The binder covers an exposed strand edge of its target, a bacterial Cupin 2 conserved barrel domain protein, along with a neighbouring hydrophobic patch and several charged side chains.

Target sequence: MNATTFLDLAEQVTIPEDGTISRTLYQDSGLKVVVFGFAAGQELSEHTSSSPAIMHFIQGEAQVTLGTDRIDARPNTWVHMPAHLPHSIHAKTPVIMLLLLLKGSQ

Starting minibinder, 87 residues: GEPRVRIREKVYRGDELVVVFEDDKGRKIIFIDEDPSDEEDYAIMLAFAKQFMPRAKRSREEDIEFLRELMKRVAGKGEEVRIVRDR

Predicted structure:
């Protein structure tokens, strides 16, 4: 039984010049850990997930919708989203974001 | 017209599969995952693919079947796939 360690999450992806990247860093039956990179101006259109999730912004600035709320995310912004909450992300600068997907839990 | 997404690149790096999708405007969506064939992993791919889809007229089963077909094509066939892009 061993720990999984990433000393610098931002080094796990290189943001593409025009586009997005996602990289799964860890997965088990209850948790999926994904790091995202967005080029400036890229977006993830409004959608929902059947699992609760946590977004943690590592680098950059983004406009984020969370249900009817809107926030300006910045480094160290942390968000818990219950399952089925509509959300969207629009990167104002290049963005690196960590997603924790809580599979099989509430 | 409707945008199309194609698989630009499919390579394995160690245990990780790298898949690059490119739309008709040159935008790239890059997925790196150890076993993206797992149906639970399709949810993440679907969330990103939704930016190419109209908001109306797609059921969840249609989205899942689209992603399943896309993943079958990732297995080494560089075939173009269609995604109906929202606006």
């Amino acid at each position: 039984m061993n720990a999984t360690t990433f000393l610098d999450l931002a080094e796990q992806v290189t943001i593409p010049e025009d586009g997005t990247i996602s990289r799964t860093l860890y997965q088990d039956s209850g948790l999926k850990v994904v790091v995202f990179g967005f080029a400036a101006g890229q977006e993830l259109s409004e959608h929902t997930s059947s699992s609760p999730a946590i977004m943690h912004f590592i680098q950059g600035e983004a406009q984020v919708t969370l249900g009817t709320d809107r926030i300006d995310a910045r480094p160290n912004t942390w968000v818990h989203m219950p399952a089925h909450l509509p959300h969207s992300i629009h990167a104002k600068t290049p963005v690196i974001m960590l997603l924790l997907l809580l599979k099989g839990s509430q | 017209g409707e945008p199309r997404v194609r698989i630009r690149e499919k390579v394995y790096r160690g245990d990780e599969l790298v898949v690059v999708f490119e739309d008709d405007k040159g935008r790239k969506i890059i997925f790196i995952d150890e076993d993206p064939s797992d149906e639970e992993d399709y949810a993440i791919m679907l969330a990103f693919a939704k930016q190419f889809m109209p908001r109306a007229k797609r059921s969840r089963e249609e989205d899942i079947e689209f992603l399943r077909e896309l993943m079958k094509r990732v297995a080494g066939k560089g075939e173009e796939v269609r995604i109906v892009r929202d606006r």

Binder strand 3 pairs with that edge through backbone hydrogen bonds from Lys28, Ile30 and Ile32, while helix 1 lies across the patch. All structures and binding effects here are computed predictions, not experimental measurements. Each variant is made from the baseline, the best design so far. Residues belong to the binder unless marked as the target's.

## Variant 1

Problem: What do I29E in strand 3 and F48V in helix 1 do?

Solution: They are predicted to weaken binding, and the model cannot place the binder reliably. Ile29 only grazes target Thr20, whereas Phe48 rests against target Phe36, Phe38 and Leu44. Valine may underfill that patch, though neither swap is isolated.

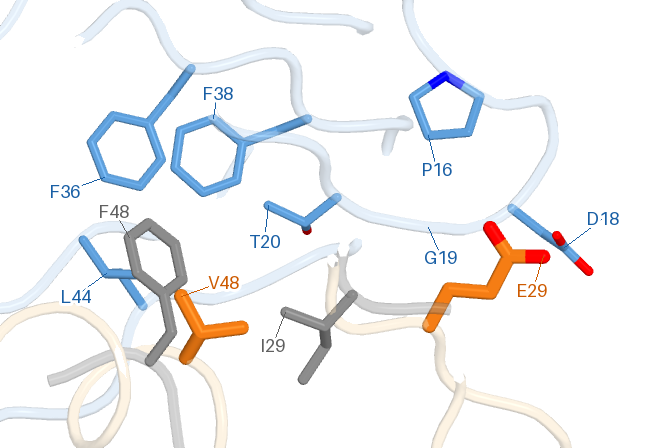
F48V and I29E, with old side chains gray, new ones orange, and target residues, including Thr20, Phe36, Phe38 and Leu44, blue. These views use one predicted model apiece and draw its polar contacts as dashes; the text follows the consensus of the predictions, so the two can differ.

## Variant 2

Problem: How does strand 3 take I30T and F31S?

Solution: Predicted affinity is lower, with no dependable binding position. In the baseline, Ile30 nestles against target Pro16 and Ile21, and Phe31 brushes target Ser22. Smaller polar side chains probably sacrifice hydrophobic packing.

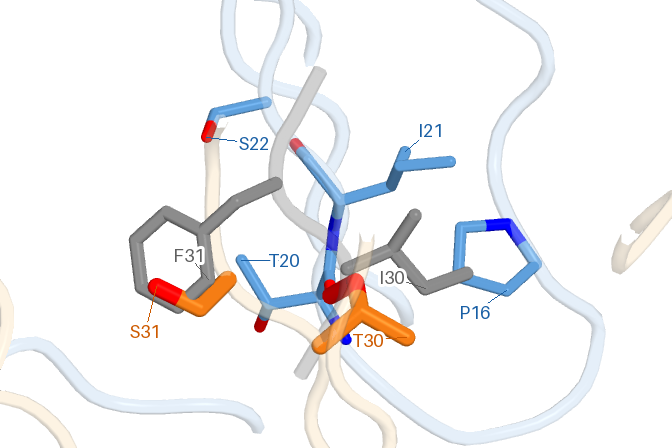
I30T and F31S beside target Pro16, Thr20, Ile21 and Ser22.

## Variant 3

Problem: What follows from E16D in strand 2 with R27H, K28R and F31Q in strand 3?

Solution: The variant is inferior by the score, and its placement is uncertain. Shortening Glu16 may strain its salt bridge to target Arg23. Lys28 bonds through its backbone, and Arg27 and Phe31 scarcely reach the target, so the cause stays unclear.

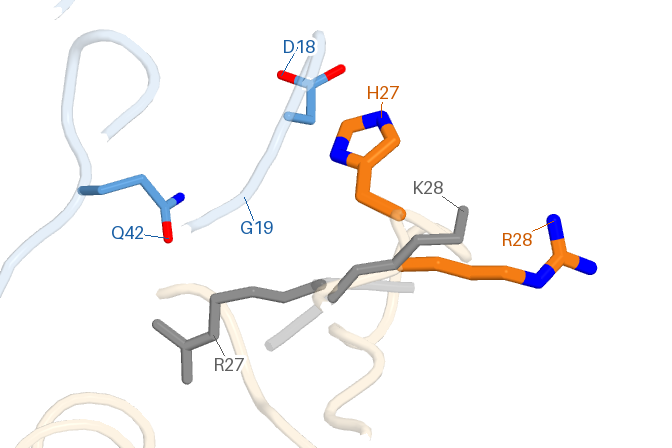
K28R and R27H near target Asp18, Gly19 and Gln42.

## Variant 4

Problem: How do K10L (strand 1), D33L (strand 3), E34L (the following loop) and I44T (helix 1) fare?

Solution: Predicted affinity is much higher, and this becomes the baseline. Unlike Glu34, Leu34 lies against target Thr24 and Tyr26, plausibly burying hydrophobic surface. Leu33 gives up Asp33's hydrogen bond to target Thr24 and salt bridge to target Lys32, but Asp38 gains bonds to target Gln27 and Lys103. Positions 10 and 44 make little or no contact. No single swap can take the credit.

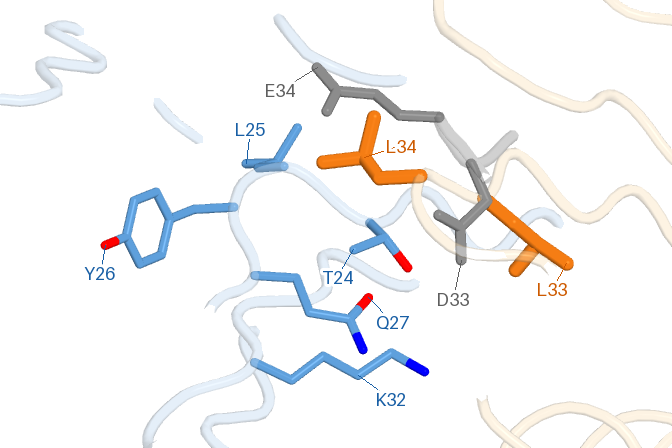
D33L and E34L with target Thr24, Tyr26, Gln27 and Lys32.

## Variant 5

Problem: What happens with E16R in strand 2 and E40D in helix 1?

Solution: The design is far less likely to bind, by the model, and finds no convincing position. Arg16 puts a like charge where Glu16 pairs with target Arg23, while Asp40 shortens a side chain that hydrogen-bonds to target Ser50. Either or both could matter.

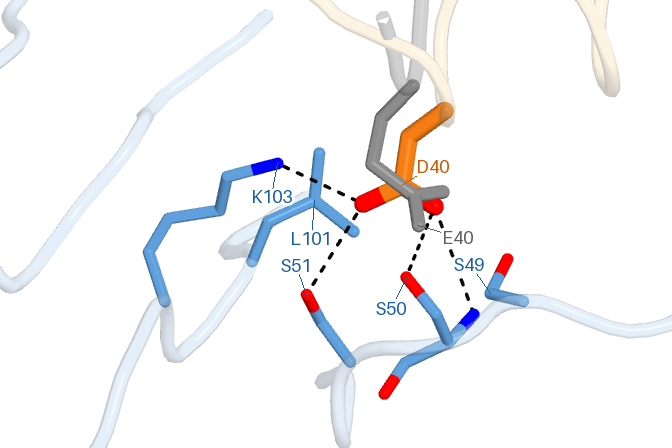
E40D near target Ser49, Ser50 and Lys103.

## Variant 6

Problem: What is the effect of I30M in strand 3 and D38V in the loop before helix 1?

Solution: Predicted affinity falls steeply, leaving the complex poorly defined. Valine cannot reproduce Asp38's hydrogen bond to target Gln27 or salt bridges to target Lys32 and Lys103. Flexible methionine may also fit target Pro16 and Ile21 less neatly.

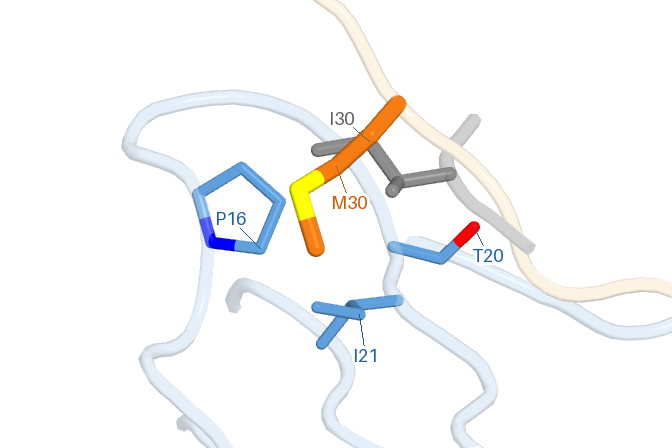
I30M beside target Pro16, Thr20 and Ile21.

## Variant 7

Problem: How do D15P (a loop), I29Q (strand 3), and E40D and T44I (helix 1) compare with the baseline?

Solution: They are predicted to weaken binding greatly, and no reliable arrangement emerges. Of the original residues, only Glu40 makes a firm contact, with target Ser50. The contacts explain little here.

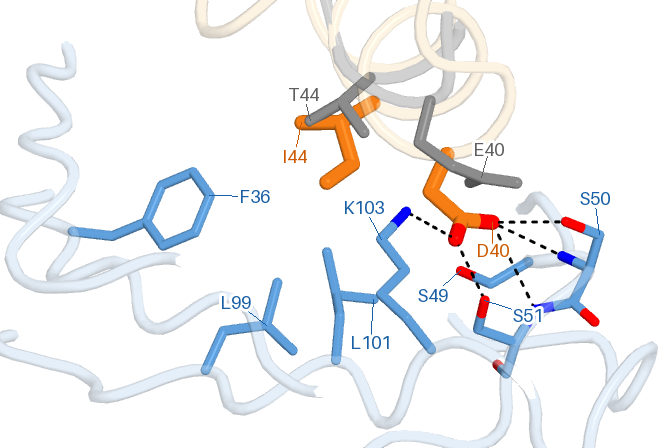
E40D and T44I with target Phe36, Ser50 and Leu101.

## Variant 8

Problem: What comes of R27K in strand 3 and F48R in helix 1?

Solution: The modelled interface deteriorates badly, losing any clear placement. Arg27 leans on target Asp18, and lysine keeps its charge. The likelier culprit is Arg48, which would bring a charge into the hydrophobic patch that Phe48 fills.

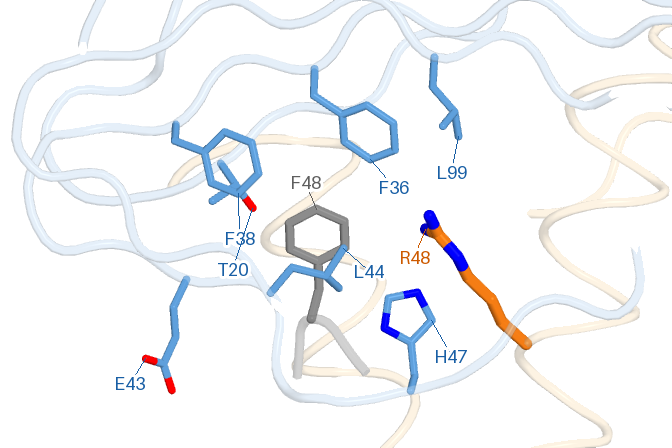
F48R among target Phe36, Phe38 and Leu44.

## Variant 9

Problem: What about K28R and I29R (strand 3), D35E (loop) and D41R (helix 1)?

Solution: This variant is far inferior by the score and cannot be positioned with confidence. Asp41 forms a salt bridge with target Lys32, which arginine would probably repel. The other positions offer only backbone bonds or glancing contacts, but may contribute.

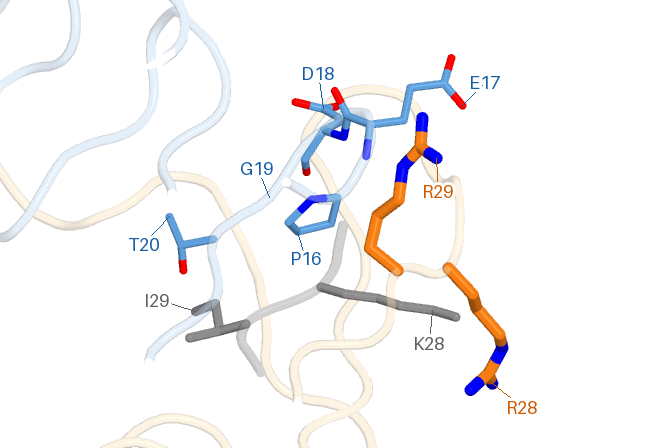
K28R and I29R along target Pro16 to Thr20.

## Variant 10

Problem: What does the loop swap L34F do alone?

Solution: It is predicted to weaken binding. Phe34 loses leucine's hold on target Thr24 and Tyr26, and contacts gained elsewhere do not compensate. The site seems to need leucine's shape as well as its hydrophobicity.

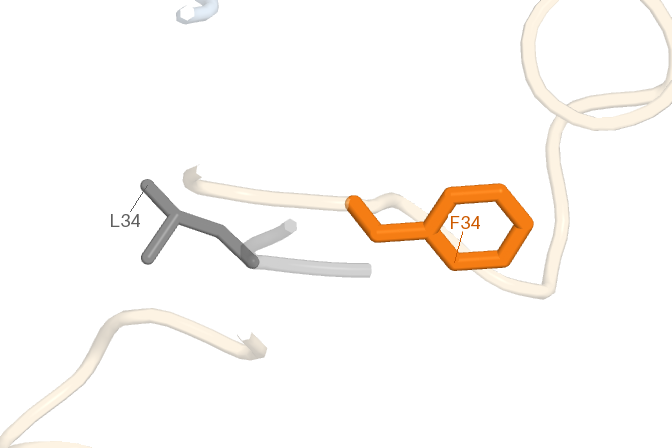
L34F, with no target residue close enough to draw.

## Variant 11

Problem: How does E40D in helix 1 fare by itself?

Solution: Predicted affinity is about the same, so the baseline stays. The shorter acid still hydrogen-bonds to target Ser50.

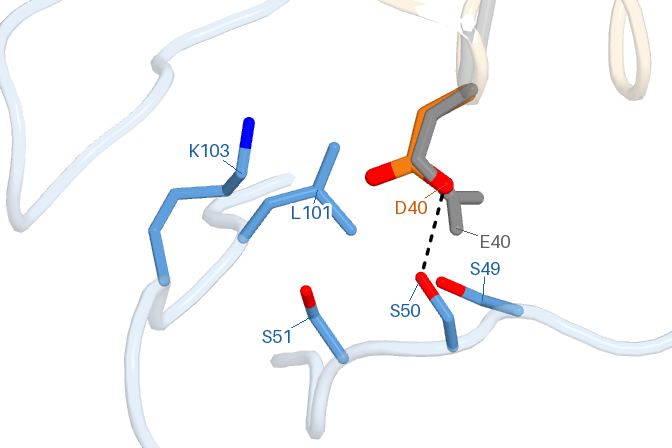
E40D beside target Ser49, Ser50 and Ser51.

## Variant 12

Problem: And E16R in strand 2 by itself?

Solution: It is roughly level by the score and is not kept. Arg16 loses the salt bridge and sits near like-charged target Arg23, but a new hydrogen bond to the backbone of target Thr24 may compensate. Variant 5's loss therefore takes both swaps together.

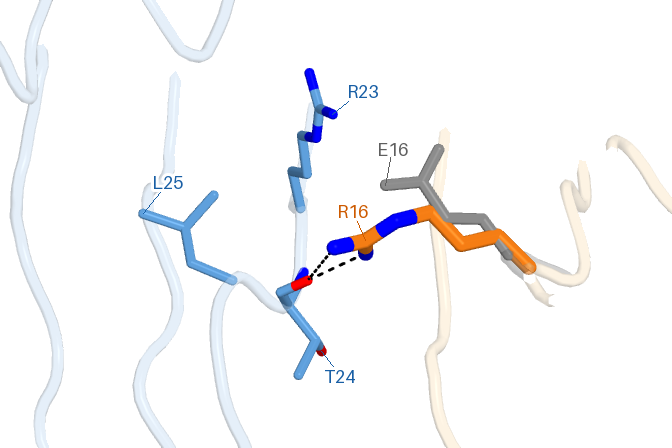
E16R with target Arg23, Thr24 and Leu25.

## Variant 13

Problem: What results from D63N in helix 2?

Solution: It is predicted to strengthen binding greatly and joins the baseline. Neither Asp63 nor Asn63 makes lasting contact with the target, so contacts do not explain the gain. Removing a negative charge might affect the binder's own fold.

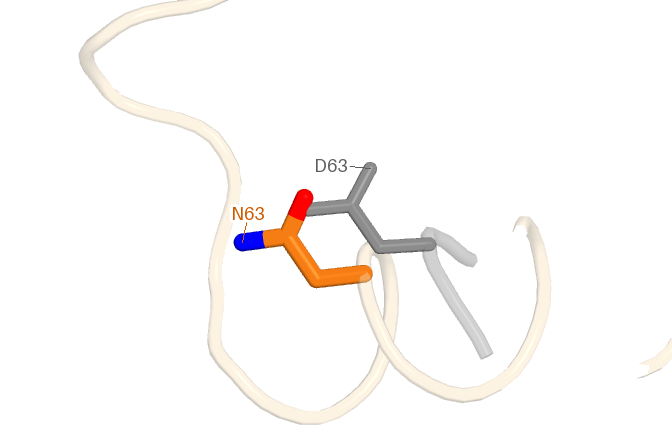
D63N, with no target residue within drawing range.

## Variant 14

Problem: How do E16R (strand 2), D38A (loop), and E40D and F48A (helix 1) combine?

Solution: The modelled interface deteriorates sharply. Ala38 loses the bonds to target Gln27, Lys32 and Lys103, and Ala48 hardly reaches the hydrophobic patch. Asp40 trades hydrogen bonds to target Ser49 and Ser50 for contact with target Leu101, while Arg16 again faces target Arg23. The blame cannot be apportioned.

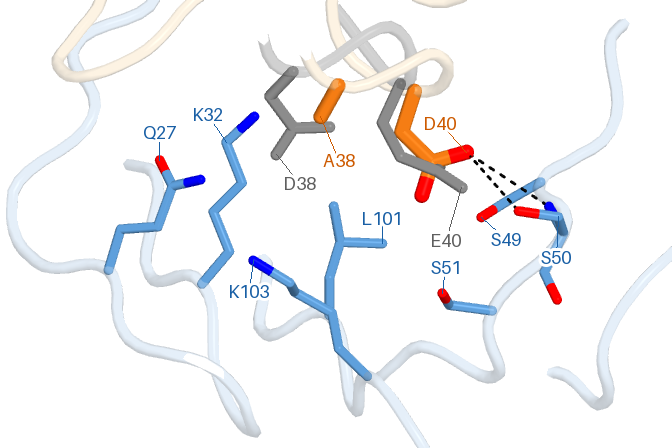
E40D and D38A near target Gln27, Lys32, Ser50 and Lys103.

## Variant 15

Problem: What do E16R and E40D do now that the baseline carries Asn63?

Solution: Predicted affinity is again much lower, with no trustworthy placement. Perhaps the links to target Arg23 and Ser50 can be disturbed singly but not together. Since this pair suffices for a large loss, variant 14 cannot establish what its alanines cost.

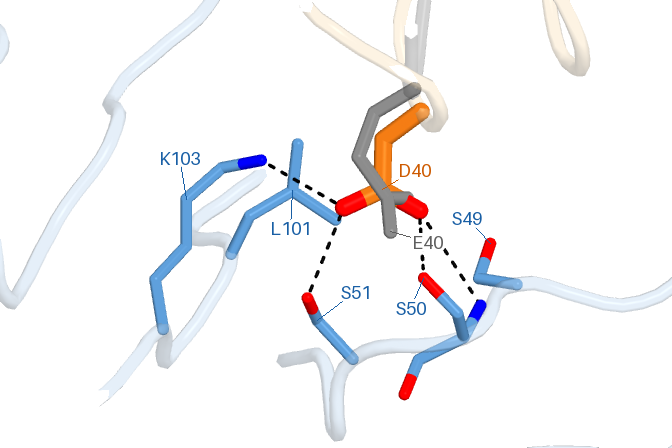
E40D with target Ser49, Ser50 and Leu101.

## Variant 16

Problem: What changes with L46F in helix 1 and R60F in helix 2?

Solution: The design is more likely to bind, by the model, and both swaps carry forward. Neither position steadily contacts the target, before or after. Lys50 gains a hydrogen bond to the backbone of target Glu46, Glu40 exchanges target Ser50 for target Leu101, and Ala47 leaves target Leu44. Helix 1 may be settling differently.

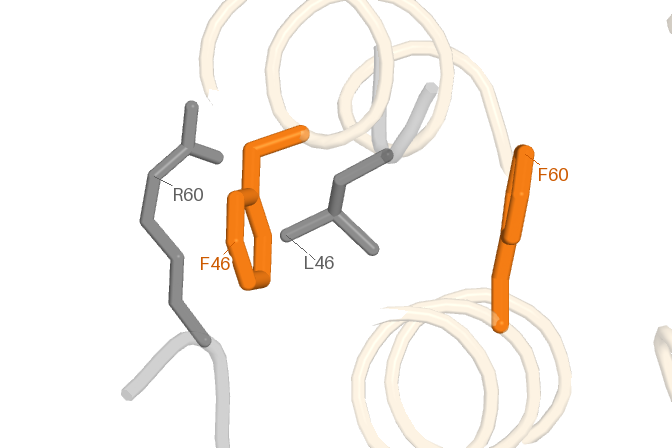
R60F and L46F, with no target residue near enough to show.

## Variant 17

Problem: How does strand 3 respond to R27A?

Solution: Predicted binding is essentially unchanged, and the baseline keeps Arg27. Alanine still touches target Asp18 but loses the hydrogen bond to target Gln42, which appears dispensable.

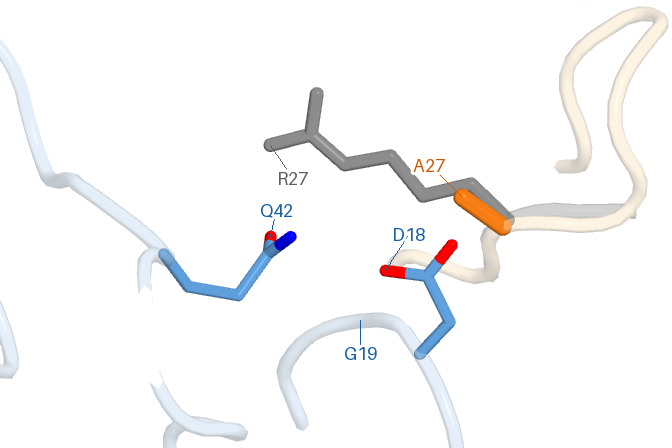
R27A beside target Asp18, Gly19 and Gln42.

## Variant 18

Problem: What do D35H in the loop and D41Y in helix 1 bring?

Solution: They are predicted to weaken binding severely. Asp35 only skims target Gln27, but Asp41 pairs with target Lys32, and neither replacement keeps a steady contact. Asp38 also lets go of both target residues. Disruption of this acidic cluster is the likely cause.

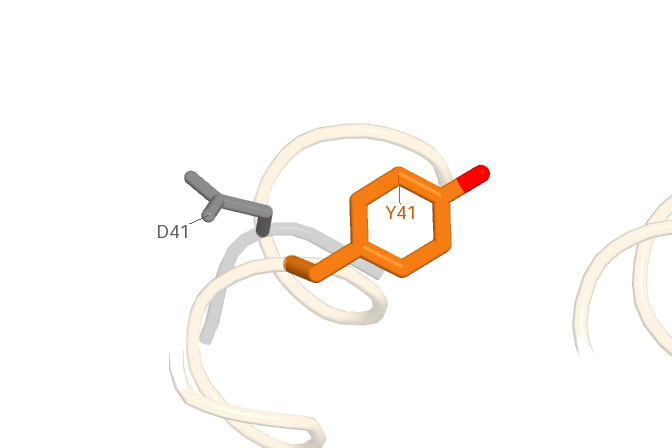
D41Y, with no target residue close enough to appear.

## What the target favors

The best design is variant 16, far superior to the start by the score. It carries K10L, D33L, E34L, I44T, L46F, R60F and D63N.

Final sequence: GEPRVRIRELVYRGDELVVVFEDDKGRKIIFILLDPSDEEDYATMFAFAKQFMPRAKRSFEENIEFLRELMKRVAGKGEEVRIVRDR

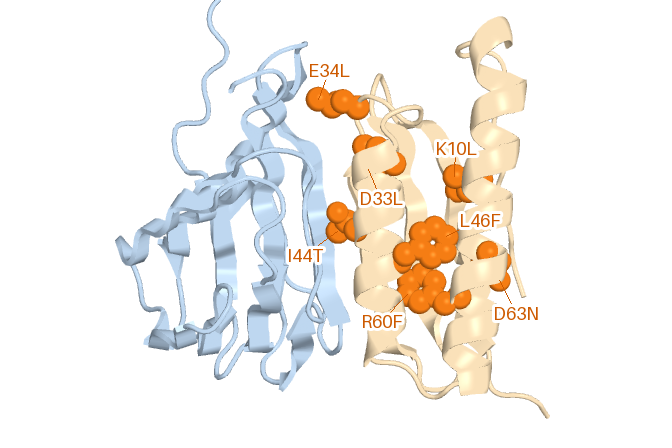
The final complex, with the target pale blue, the binder pale orange, and side chains that differ from the start as orange spheres.

The predictions favor a strand that pairs with the target's edge through the backbones of positions 28, 30 and 32, flanked by well-fitting hydrophobic side chains. These are isoleucine at 30 for target Pro16 and Ile21, leucine at 34 for target Thr24 and Tyr26, and phenylalanine at 48 for target Phe36, Phe38 and Leu44. They also favor acids at 38 and 41 facing target Lys32, with Asp38 reaching target Lys103 too. Among these, only position 34 is tested alone. Away from the interface, they prefer Asn63 and the pair Phe46 and Phe60.

The predictions argue against phenylalanine at 34 and against combining E16R with E40D. More tentatively, they discourage small or charged residues at 48, replacing Ile30, and removing the acids at 38 or 41.